# Mutations in a minibinder against SecA

The target was preprotein translocase SecA from Actinomycetes, possibly a single domain of it.

Target sequence: MRDPEKNHLRWVMDHPEEKLLDALARLHAAGTSSLGEGTRLVGSFRAHGLVVPVWDLPSGMGADDVAKPAAAFAERLATALATDAPLTPEERRARGGLTNRQVTLS

Starting binder: SDDDDDYEPPLYLVLIFRDSNGNIIRGILIIRRRRSTGEIEADFEEDEGDFDDDEFEEELLREAIAAKLALRRR

All structures and binding changes described here came from computational predictions of each variant's interface, not from measurements.

## Design 1: F44I

When F44I was introduced, the predicted complex was weaker, so the starting binder remained the current lead. Both Phe44 and Ile44, on the binder's third strand, rested against target Ala63. The aromatic ring may have covered this small helix residue better than a branched side chain could.

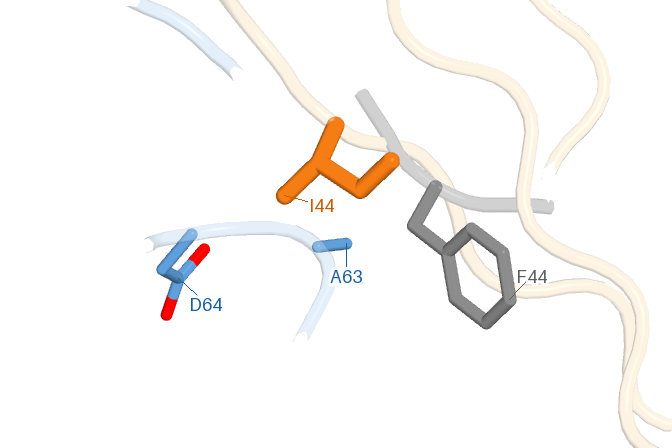
F44I near target Ala63 and Asp64, with the old side chain gray, the new one orange and target residues blue. Throughout, dashed lines are the polar contacts of just the one model drawn; only those that persist from model to model count as bonds in the text.

## Design 2: Y12W, L13Q and I16T

The predicted effect of Y12W, L13Q and I16T on binding was a large reduction. The binder could no longer be placed reliably. In the current lead, its first strand paired with the target through backbone hydrogen bonds, including Tyr12 to target Val12 and Ile16 to target His8, while Leu13 lay against target Leu9 and Trp11. A polar glutamine plausibly suited that greasy surface poorly, but no mutation was tested alone.

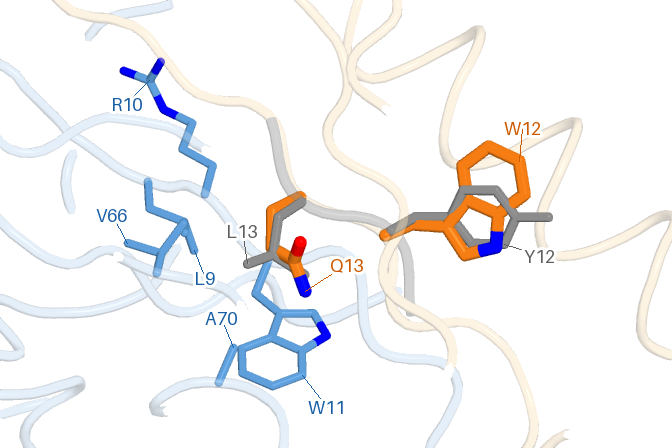
L13Q and Y12W with target Leu9, Arg10, Trp11, Val66 and Ala70.

## Design 3: I16S

Modeling suggested that, upon I16S, the binder gained affinity, and this design became the current lead. Serine kept isoleucine's backbone hydrogen bond and side-chain contact with target His8. Elsewhere, binder Phe17 reached target Ala63 and binder Leu69 reached target Leu50. A smaller, polar residue may have let the paired strands settle more comfortably.

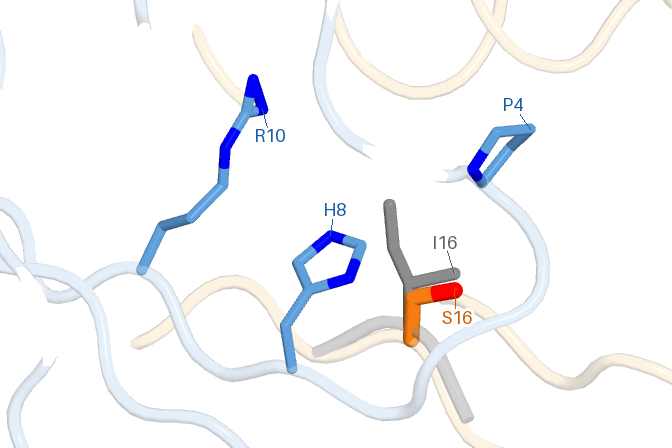
I16S beside target Pro4, His8 and Arg10.

## Design 4: D54E

Our calculations indicated that D54E was neutral toward complex formation, and it was not kept. Neither acid at this position in the binder's helix made a lasting target contact. Binder Leu11 lost touch with target Ala74, at no apparent cost.

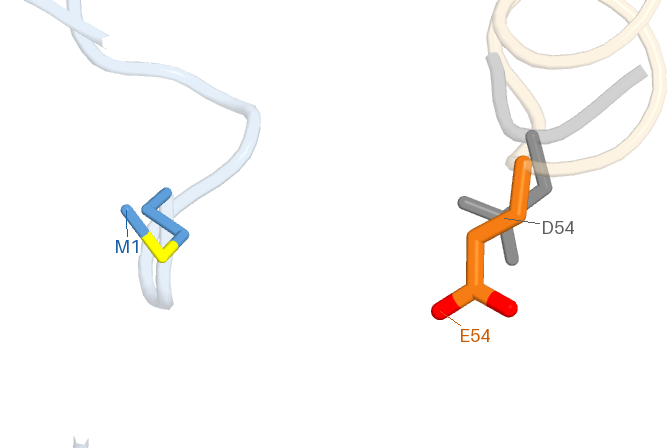
D54E with target Met1.

## Design 5: L15N

With L15N, the modeled complex was much weaker. Leu15, on the binder's first strand, had bridged target Leu9 and Ala63, whereas asparagine touched only Leu9. Binder Ser16 and Phe17 also lost their packing against target His8 and Ala63, respectively, and new contacts elsewhere did not compensate. The likely cause was a polar amide placed in a hydrophobic space between the target's strand and helix.

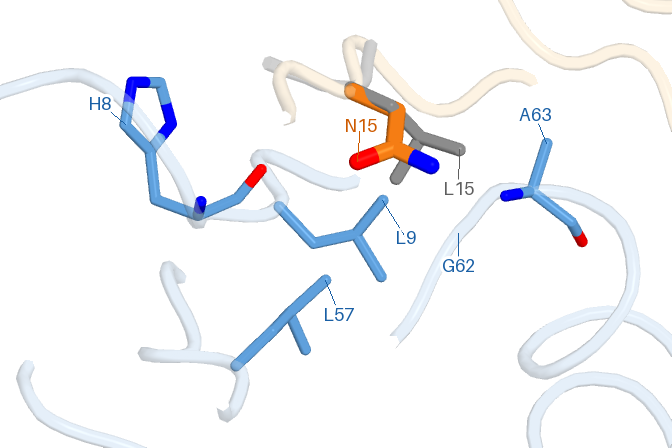
L15N among target His8, Leu9, Leu57, Gly62 and Ala63.

## Design 6: L13W, R18L and K68F

Judged against the current lead, L13W, R18L and K68F greatly reduced predicted binding. No reliable binding arrangement emerged. Previously, binder Leu13 had touched target Leu9 and Trp11, Arg18 had made a backbone hydrogen bond with target Asn7, and Lys68 had lain against target Val12 and Asp14. Tryptophan may have been too bulky at position 13, although either other mutation could have been responsible.

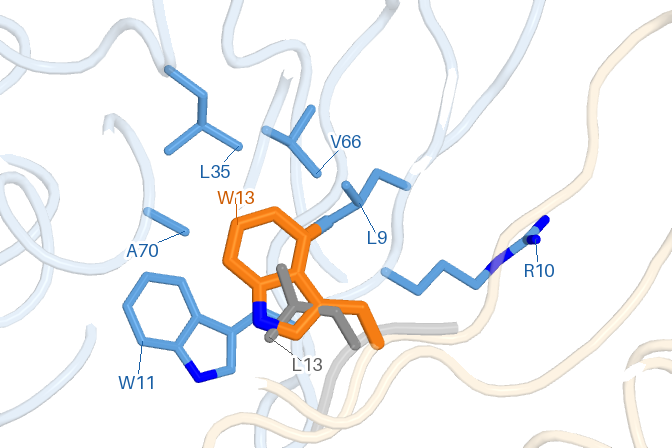
L13W with target Leu9, Arg10, Trp11, Leu35, Val66 and Ala70.

## Design 7: D3P

Modeling suggested that the binder retained its affinity upon D3P, and the current lead stood. Neither aspartate nor proline in the binder's N-terminal loop engaged the target steadily, which probably explains the indifference.

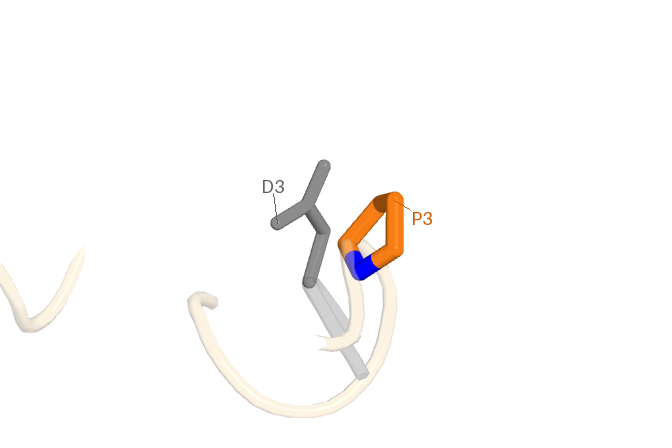
D3P, with no target residue close enough to be drawn.

## Design 8: I24R, I25V and R62E

Our calculations indicated that I24R, I25V and R62E together favored complex formation, and all were carried into the current lead. None of the original residues had held a steady target contact. Arg24, on the binder's second strand, now hydrogen-bonded to target Asn7 and the backbone of Glu5, while binder Arg18 gave up its backbone bond to Asn7. Glu62, on the binder's helix, lay against target His48 and hydrogen-bonded to it. Val25 stayed out of contact.

Long polar side chains suit exposed loops with available hydrogen-bonding groups. The new bonds probably contributed, but the gain could not be assigned to one mutation.

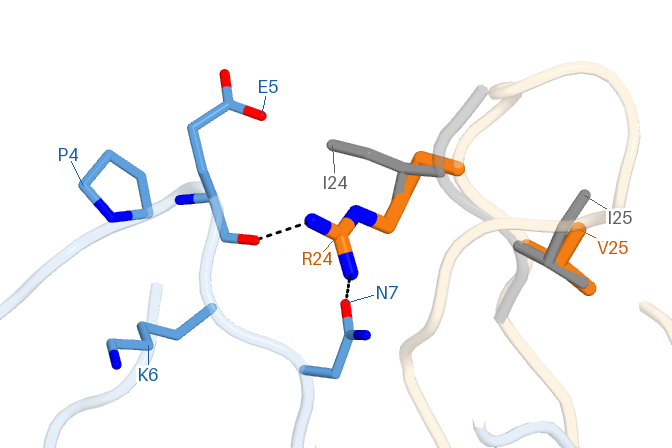
I24R and I25V near target Pro4, Glu5, Lys6 and Asn7.

## Design 9: V14W

When V14W was introduced, the computed complex was far weaker. Like valine, tryptophan on the binder's first strand touched target Arg10 and kept the backbone hydrogen bond to it. The losses fell on the binder's helix: hydrogen bonds from Glu57 to target His8 and from Glu62 to target His48 disappeared, as did Lys68's contact with target Val12. The large indole may have nudged that helix out of place.

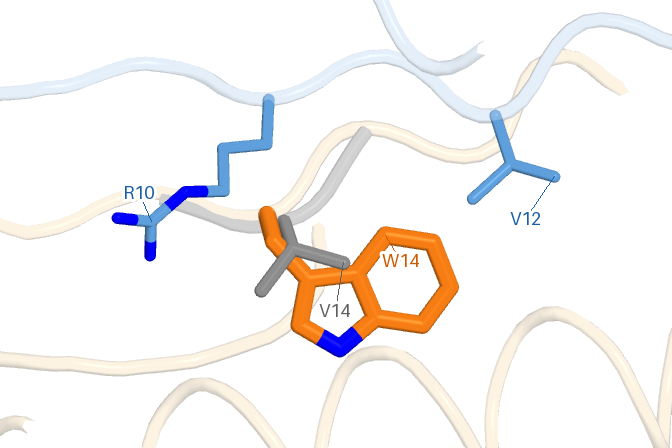
V14W beside target Arg10 and Val12.

## Design 10: D54E

The predicted effect of D54E, now made in the newer lead, was again neutral, and it was left out. Unlike aspartate, the longer glutamate grazed target Arg2, and binder Glu57 formed a salt bridge with that arginine. Charge pairs at an exposed terminus compete with water, which may explain why this added little.

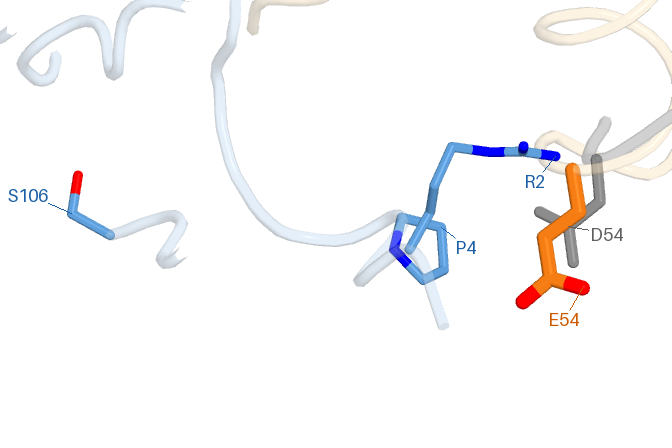
D54E with target Arg2, Pro4 and Ser106.

## Design 11: L61I, I65V and K68L

Upon L61I, I65V and K68L, the binder retained its modeled affinity, leaving the current lead unchanged. All lay on the binder's helix. Ile61 kept leucine's contact with target Phe45 and added Arg10. Val65 still touched target Val12 and His48 but exchanged Ala47 for Leu50. Leu68 added target Met13 to lysine's partners, Val12 and Asp14. Binder Glu62 lost its hydrogen bond to His48. This face seemed tolerant of aliphatic swaps, though gains and losses may have canceled.

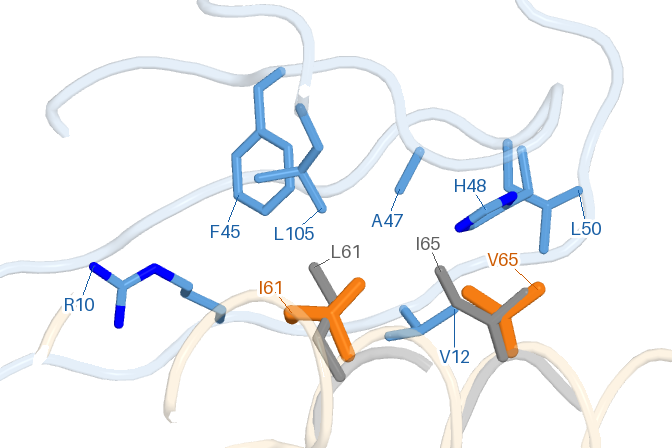
L61I and I65V with target Arg10, Val12, Phe45, Ala47, His48, Leu50 and Leu105.

## Design 12: K68L

Our calculations indicated that K68L alone was neutral toward complex formation, so lysine stayed. Leucine touched the same target residues, Val12 and Asp14. This suggested that lysine's hydrocarbon stem mattered more than its charge, despite the nearby acid.

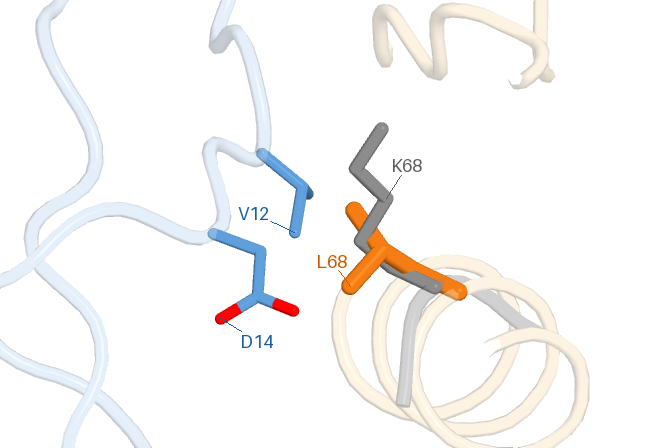
K68L against target Val12 and Asp14.

## Design 13: D53P

With D53P, the predicted complex was no different, and the mutation was dropped. Neither residue made a persistent target contact. Proline often disrupts helices, but it was probably tolerated here because it sat near the start of the binder's helix.

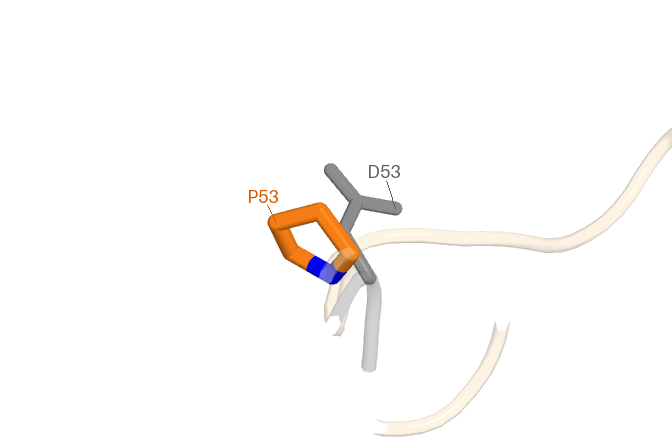
D53P, with no target residue near enough to show.

## Design 14: L29K

The computed effect of L29K on binding was neutral, and the current lead was kept. Leu29, on the binder's second strand, had touched target Val66. Lysine preserved that contact, lay against target Ala63 and hydrogen-bonded to its backbone. The cost of partly burying a charge may have offset the new bond.

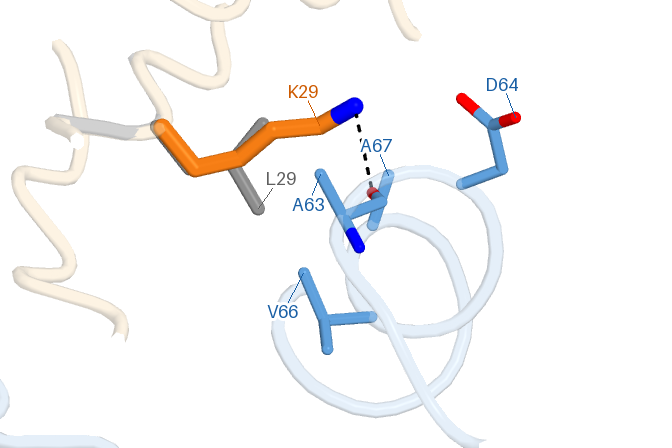
L29K with target Ala63, Asp64, Val66 and Ala67.

## Design 15: I31M

Modeling suggested that affinity was retained upon I31M, which was not adopted. Ile31, also on the binder's second strand, had touched target Ala67, and methionine extended to Ala70 and Ala71 as well. The contacts did not explain why wider coverage brought no gain.

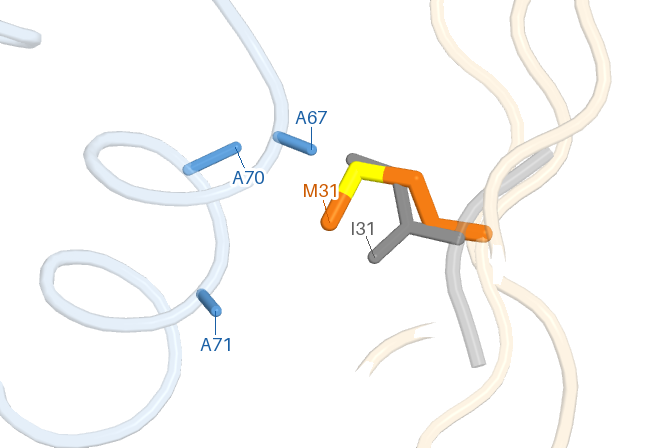
I31M along target Ala67, Ala70 and Ala71.

## Design 16: L11I

Our calculations indicated that L11I neither favored nor disfavored complex formation, so leucine remained. Both isomers, on the binder's first strand, rested against target Trp11 and apparently offered it a similar hydrophobic surface.

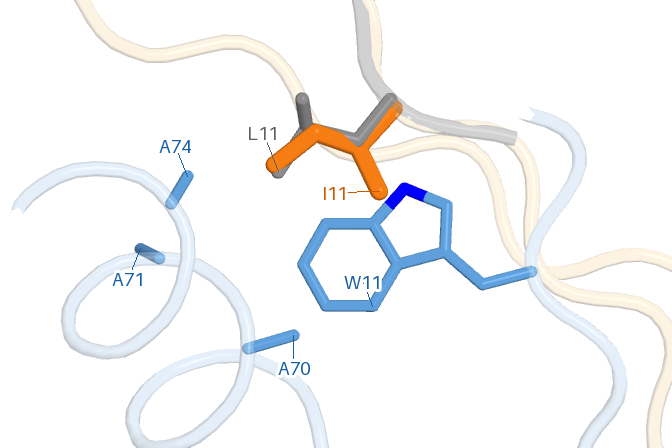
L11I with target Trp11, Ala70, Ala71 and Ala74.

## The final design

Design 8 was the best overall, carrying I16S, I24R, I25V and R62E. Its interface was modeled confidently, and its predicted binding was far better than that of the starting binder.

Final binder: SDDDDDYEPPLYLVLSFRDSNGNRVRGILIIRRRRSTGEIEADFEEDEGDFDDDEFEEELLEEAIAAKLALRRR

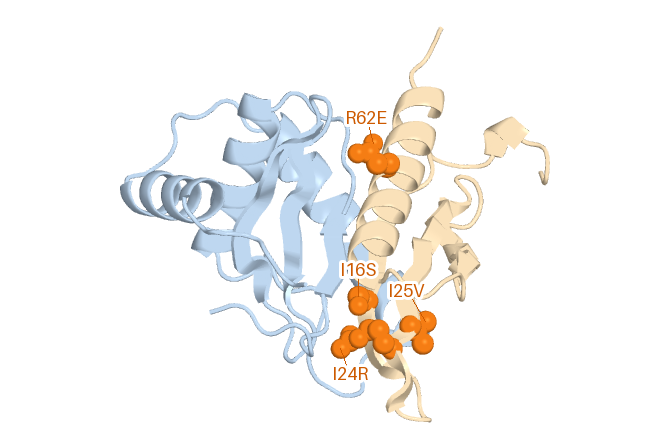
The final complex, with the target pale blue, the binder pale orange and side chains that differ from the start as orange spheres.

## What the target wants from a binder

The predictions favored a binder strand paired through backbone hydrogen bonds at positions 12, 14 and 16 with target Val12, Arg10 and His8. Along it, they favored compact valine at 14, small serine at 16 and hydrophobic leucine at 15. Leu13, facing target Leu9 and Trp11, also appeared worth preserving, although it was only changed in combination.

Against the target's alanine-rich helix, phenylalanine was preferred to isoleucine at binder position 44, while positions 29 and 31 tolerated longer side chains. On the binder's helix, aliphatic residues at 61 and 65 covered target Phe45, Val12 and His48, and position 68 accepted lysine or leucine. At the edges, the predictions favored the combination that brought binder Arg24 to target Glu5 and Asn7, and binder Glu62 to target His48.

The clearest things to avoid were bulk at binder position 14 and a polar residue at 15. Extra contacts alone did not guarantee better predicted binding.